# Mutating a nanobody against a GyrI-like protein

The starting design was a 125-residue nanobody (VHH) that sat, mainly through CDR2, against a strand and a neighbouring helix of a GyrI-like small molecule binding domain-containing protein from Bacillota.

Target: MYFRYHVNYDSPKTGQPVGLFVAVWHLVGKCLTEEETQEYWKNRKYFEEALPIPPFYSDGNTIGAVTWFKNNDKTSKLVNKLEFYFRMLKKYNVSVEVTETDSPGKIIYEDDYQVGVVASDIEK

Starting nanobody: QVQLQESGGGLVQAGGSLRLSCAASGRTSSIYETGWFRQAPGKEREFVAAITSDGSVTKYVDSVKGRFTISRDNSKNTVYLEMNSLKPEDTAVYYCGAALKKGLLSSPPKNYDYWGQGTQVTVSS

The two are predicted to dock like this:
């Protein structure tokens, strides 16, 4: 079982709903106050240290991969640290939904917290 | 220590709308998730939608996406399910449940600690 927090608009890179981290990044420099932007960088540093960075980001994610969390004890602790992201999206009227699946796509990357997937040949 | 009471059910023609309410009382600060479920005769209770106590995240079963909206009013300790474009297959007793554990908006009924008594929704063809 995998799960993903996402918003209701799509990434042109992946063709999928934009994920939680990227959705808040879209607010930086547009909507966030100075105080909120400082808090954004603090939270970004925390997650860069706590969550492995999939290697497909090193070339800007040209393959269009999407990450999904695994449902385990490690990710349960990380979800508790997502409060800032949920609060910003709610404040700026961006709806957030969680989706669960056993079949997120073709797995091309995996660590203890997440999988990176691309669309399988059967999905459109 | 949490009491839930559903209201707003009734009889409606296909294509119609209803808004269900789930009023919570008691130790409502202990609630992390509120969910709506439904049960038709001879079937198991199935997940419909859920919302976090702060209203920041929602979850829906695929069959109701785009037709149903879950929301909450914290000043009234009330969660709503706005049901539009109703179909005969939506006919069921609708229950609200409250979960006292932080989670990922659980779909299984076993993860909910308190339940209301239910409200009947009947959609005529």

Numbering runs sequentially along each chain and follows no antibody scheme. All structures and binding effects here were computed, and none has been tested experimentally.

Binder T58 formed backbone-to-backbone hydrogen bonds with target strand residues V96 and V98. On either side of it, V57 lay in the target's hydrophobic patch of Y5, F86, V96 and V98, and K59 made a salt bridge with target E100. Binder D54 and S56 met K90 on the target helix, while binder Y60, L104 and L105 touched target E97, V79 and V98, respectively.

## T58→L

Binder T58 held target V96 and V98 through its backbone. With T58→L on the binder, predicted binding went up sharply against the starting design, and the mutation was carried forward.

Leucine kept the same hydrogen bonds, while binder S56, V57 and L104 lost their packing with target K90, V96 and V79, respectively. These contacts do not explain the gain.

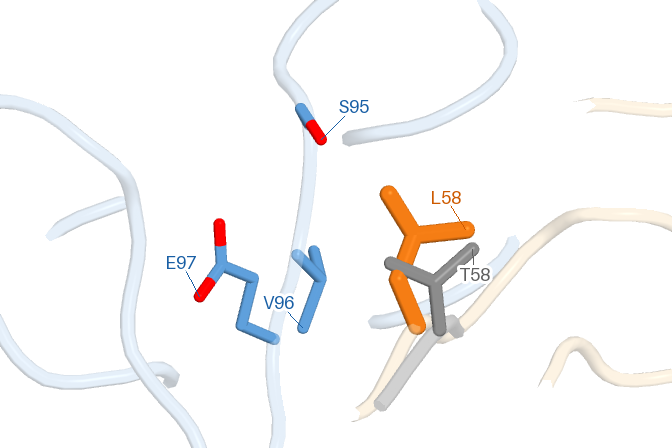
T58→L near target S95, V96 and E97, with the old side chain gray, the new one orange and target residues blue. Only one of the repeated predictions is pictured each time, with dashes for its possible hydrogen bonds; the text follows the consensus of the predictions, so the two can differ.

## D54→E/L58→I

Binder D54 had a backbone hydrogen bond to target K90, and L58 paired with the target strand. Engineered into the best design so far, D54→E/L58→I was predicted to loosen binding greatly, and both mutations were dropped.

The variant could not be placed reliably. A longer acid or a β-branched isoleucine might have disturbed CDR2, but neither was tried alone.

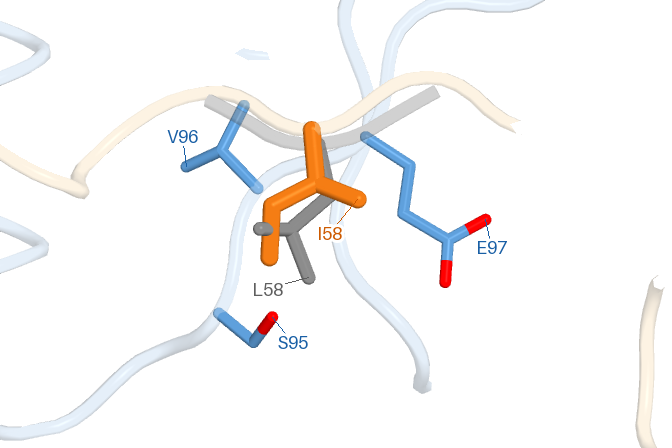
L58→I beside target S95, V96 and E97.

## G55→T

Binder G55, in CDR2, only grazed target K90. The affinity prediction for G55→T came back far lower, so glycine stayed.

Threonine also just brushed K90. It probably restricted the loop's backbone without adding a useful contact in return.

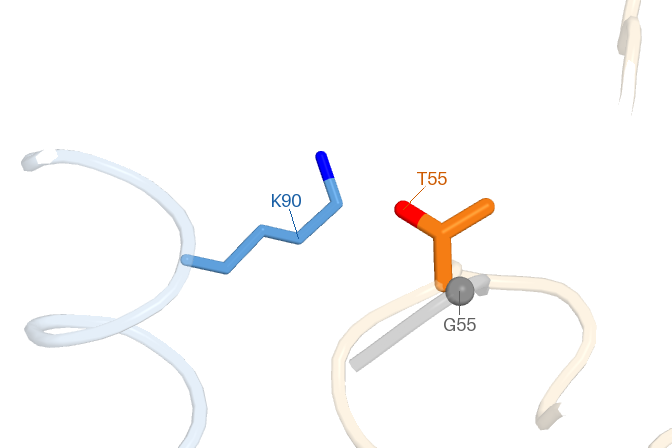
G55→T beside target K90.

## S56→I

In the best design so far, binder S56 rested against target F86. The S56→I variant seemed, in the model, to bind much less strongly and was set aside.

No dependable pose emerged. Isoleucine might look a good partner for phenylalanine, but this part of the loop may have had room only for something small.

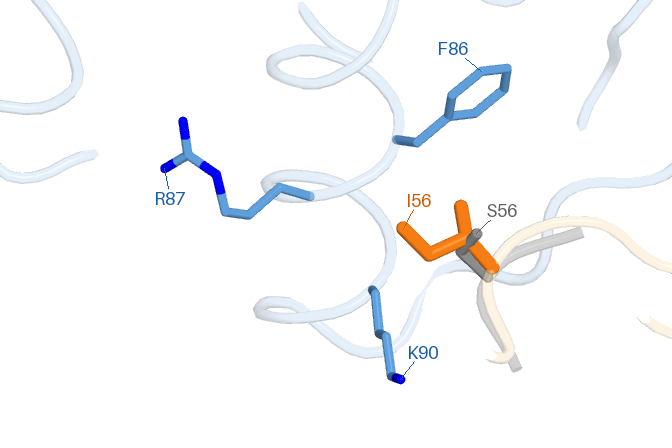
S56→I with target F86, R87 and K90.

## G55→Y

Binder G55 offered no side chain to the target helix and hardly reached K90. With G55→Y on the binder, computed binding rose above that of the best design so far, and tyrosine was kept.

Y55 lay against target E83, F86, R87 and K90 and hydrogen-bonded to E83. Binder S56 gained a hydrogen bond to target K90, and binder L105 picked up target F3 and E100. Tyrosine likely suited the helix because its ring could cover phenylalanine and the aliphatic stems of the charged residues, while its hydroxyl could reach the acid.

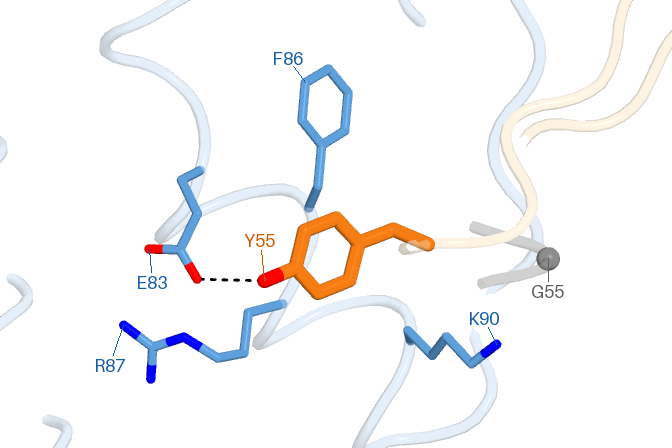
G55→Y with target E83, F86, R87 and K90, the old binder laid onto the new pose.

## K59→M

Binder K59 leaned on target V98 and formed the salt bridge with E100. Built into the best design so far, K59→M weakened predicted binding substantially, so lysine stayed.

Methionine touched target V98 and E100, and binder S106 gained a hydrogen bond to E100, but the salt bridge was gone. Since methionine has much of lysine's length without its charge, the charge was probably what mattered.

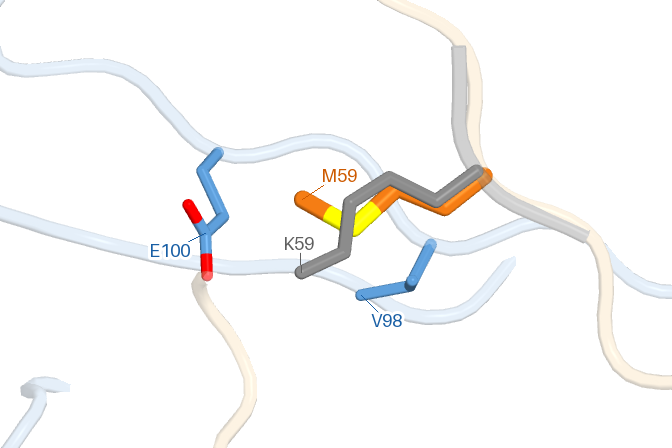
K59→M with target V98 and E100.

## Y55→D

Binder Y55 covered target E83, F86, R87 and K90. For Y55→D, modelled affinity was far lower, and the mutation was discarded.

The complex had no trustworthy arrangement. Despite the target's basic R87 and K90 nearby, aspartate presumably could not replace the ring's surface, and E83 may have repelled it.

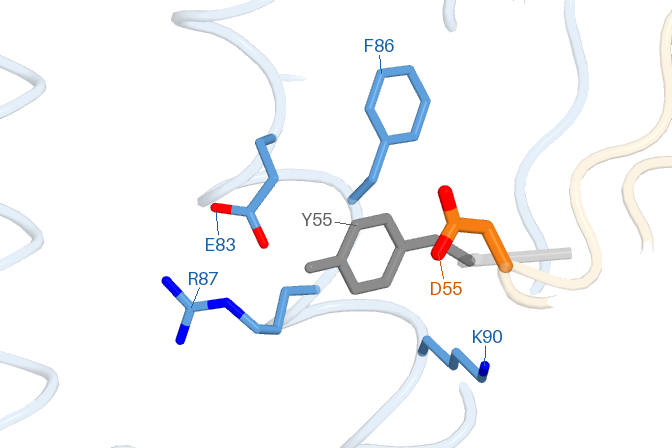
Y55→D with target E83, F86, R87 and K90.

## V57→H

Binder V57 nestled among target Y5, F86 and V98. The V57→H variant appeared in the prediction to bind far more weakly than the best design so far, and valine was retained.

Its placement was uncertain. A larger, more polar imidazole was probably a poor match for this hydrophobic patch.

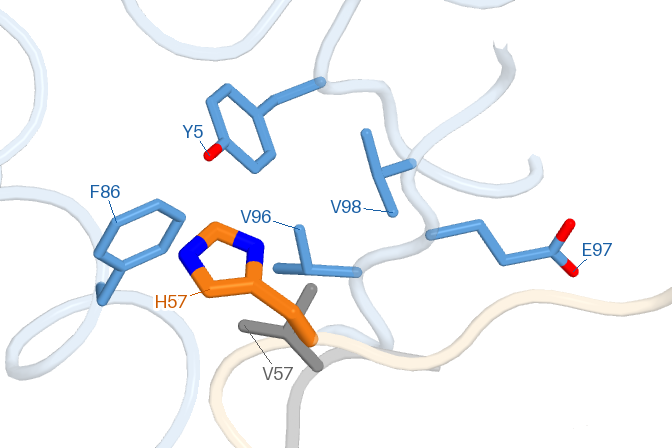
V57→H laid onto the earlier design's pose, with target Y5, F86, V96, E97 and V98.

## L105→M

Binder L105, in CDR3, touched target F3 and E100. With L105→M on the binder, predicted binding was about level with the best design so far, and leucine stayed.

Methionine contacted target V98 instead, and binder S106 lost its backbone hydrogen bond to target E100. This part of the interface apparently tolerated trading one set of contacts for another.

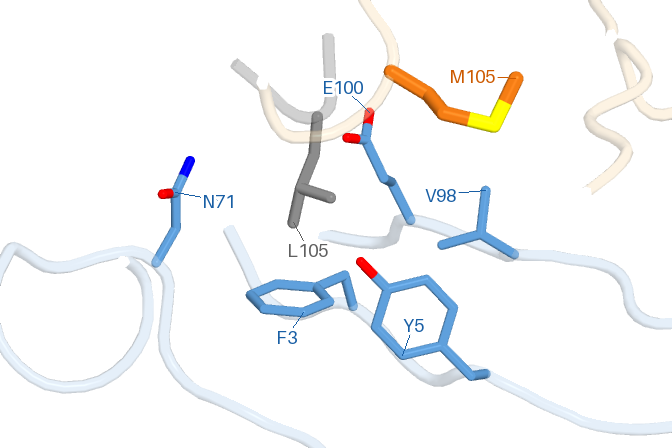
L105→M with target F3, Y5, N71, V98 and E100.

## Y55→V

Binder Y55 spanned the target helix from E83 to K90. Introduced into the best design so far, Y55→V loosened computed binding considerably and was not kept.

No convincing pose was found. Valine was likely too short to span the same surface, and its side chain could not hydrogen-bond to E83.

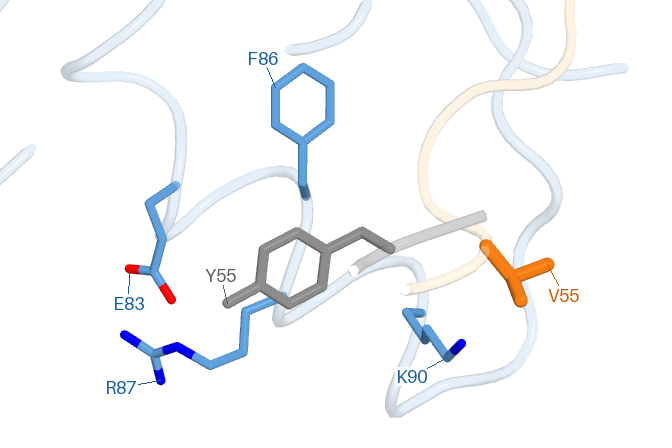
Y55→V laid onto the earlier design's pose, with target E83, F86, R87 and K90.

## A99→G

Binder A99, in CDR3, had no consistent contact with the target. The affinity prediction for A99→G came back higher, and the mutation was carried forward.

Glycine made no lasting contact either. Binder L105 moved from target F3 and E100 to V98, and binder S106 lost its backbone hydrogen bond to E100. A similar shift had brought no gain with L105→M, so it hardly explains this one. Glycine may have let CDR3 settle more comfortably.

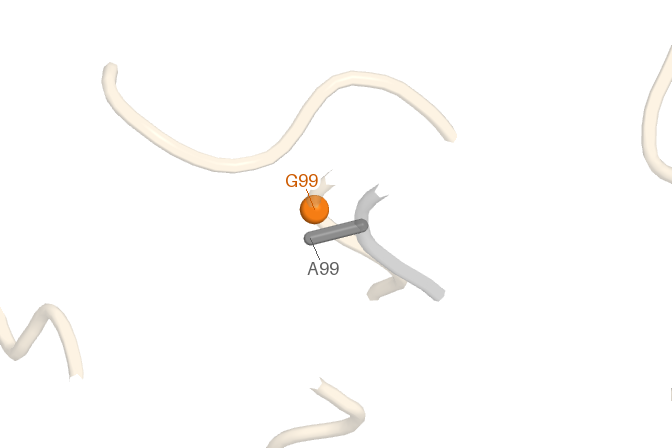
A99→G, with no target residue close enough to draw.

## P108→K

Binder P108, also in CDR3, did not steadily touch the target. The P108→K variant seemed, by computation, to bind about as strongly as the best design so far, so proline stayed.

Lysine found no regular partner on the target, which probably explains why the added charge made little difference.

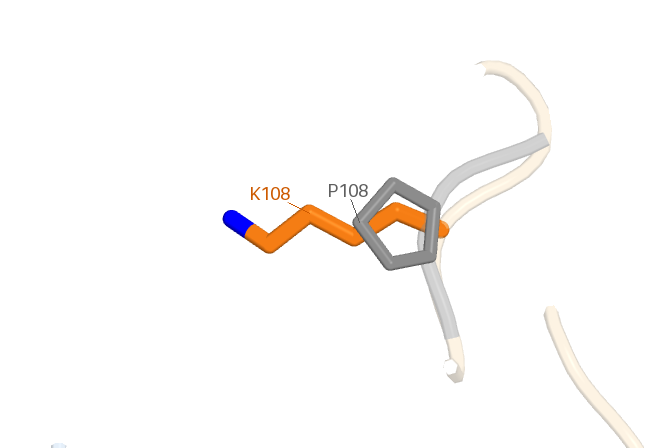
P108→K, with no target residue near enough to show.

## E33→Q/L58→T

Binder E33, in CDR1, had no persistent target contact, while L58 paired with target V96 and V98 and rested on E97. With E33→Q/L58→T on the binder, predicted binding went up, and both were kept, restoring the original threonine.

T58 retained the strand pairing, gave up the packing on target E97 and added a hydrogen bond to the backbone of V96. Q33 made no regular contact. The new bond or the removal of a negative charge could have helped, but the two mutations were not separated. Leucine had earlier done far better than threonine, so this result does not establish threonine as the preferred residue.

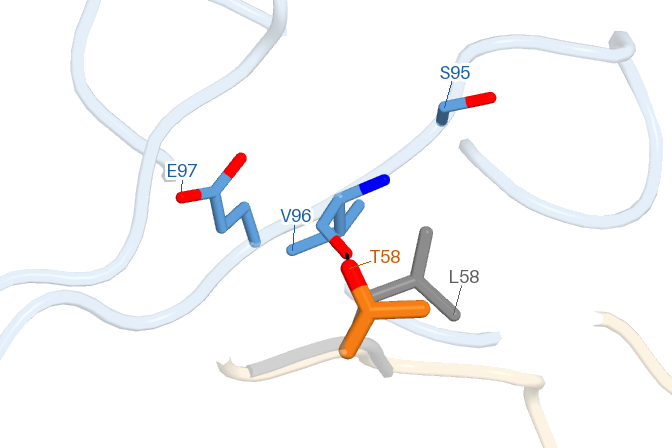
L58→T beside target S95, V96 and E97.

## Y55→L

Binder Y55 hydrogen-bonded to target E83 and lay across E83, F86, R87 and K90. Engineered into the best design so far, Y55→L was predicted to weaken binding greatly, and tyrosine stayed.

Leucine reached only target F86 and R87. Binder S56 lost its hydrogen bond to target K90, while the backbone of binder D54 gained one. Hydrophobic bulk alone was apparently no substitute for tyrosine's reach and hydroxyl.

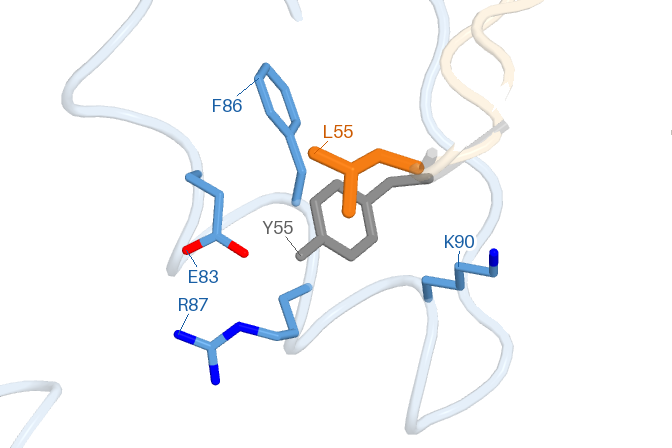
Y55→L with target E83, F86, R87 and K90.

## Y55→N

Binder Y55 supplied both packing along the target helix and a hydrogen bond to its E83. For Y55→N, expected affinity fell steeply, and the mutation was dropped.

Asparagine merely skimmed target K90, whose hydrogen bond again passed from binder S56 to the D54 backbone. Binder V57 gained contact with target V98. The amide was probably too short to reach E83 or cover the helix.

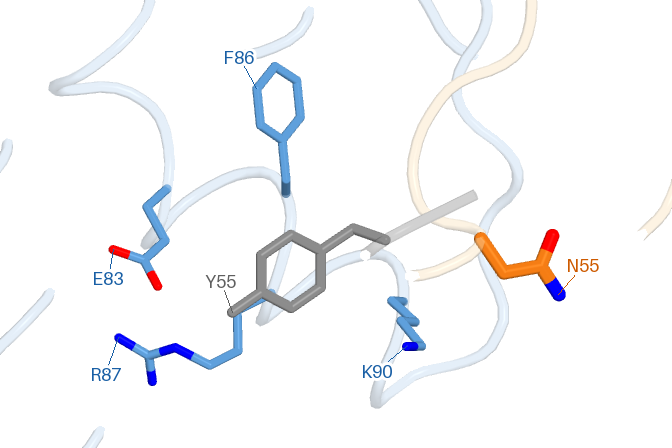
Y55→N with target E83, F86, R87 and K90.

## E33→Q/G55→Y/A99→G together

The best design overall differed from the start by E33→Q/G55→Y/A99→G. It was predicted to bind far better, with a confidently modelled interface.

Final nanobody: QVQLQESGGGLVQAGGSLRLSCAASGRTSSIYQTGWFRQAPGKEREFVAAITSDYSVTKYVDSVKGRFTISRDNSKNTVYLEMNSLKPEDTAVYYCGAGLKKGLLSSPPKNYDYWGQGTQVTVSS

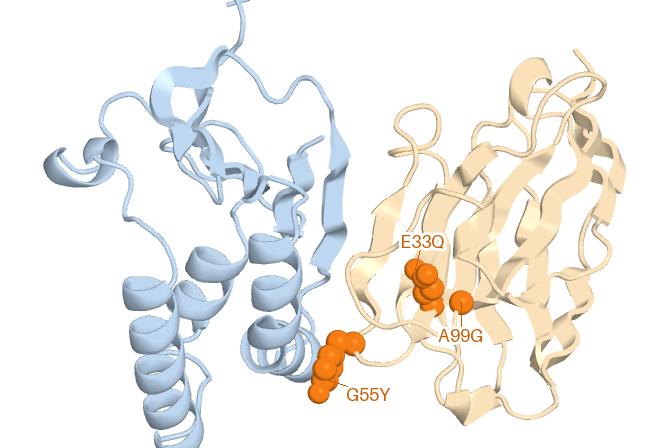
The whole final complex, with the target pale blue, the binder pale orange and side chains that differ from the start as orange spheres.

The predictions favored an interface carried by binder positions 55 to 59. Tyrosine did best at 55, covering the target helix and bonding to E83. Next to it, they favored a small polar serine at 56 for target K90, a compact hydrophobic valine at 57 for target Y5 and F86, and a positive lysine at 59 for target E100. Position 58 paired its backbone with target V96 and V98, which both threonine and leucine allowed.

Around that core, binder Y60 touched target E97, and binder K65 formed a salt bridge with E97 and a hydrogen bond to target T99. Binder L104 and L105 added hydrophobic contacts with target F3 and V98. Methionine at binder position 105 and lysine at 108 were tolerated, and glycine at 99 helped, probably indirectly. Glutamine at 33 was favored only as part of a pair.

The predictions argued against threonine, aspartate, valine, leucine or asparagine at binder position 55, isoleucine at 56, histidine at 57, uncharged methionine at 59, and the D54→E/L58→I combination.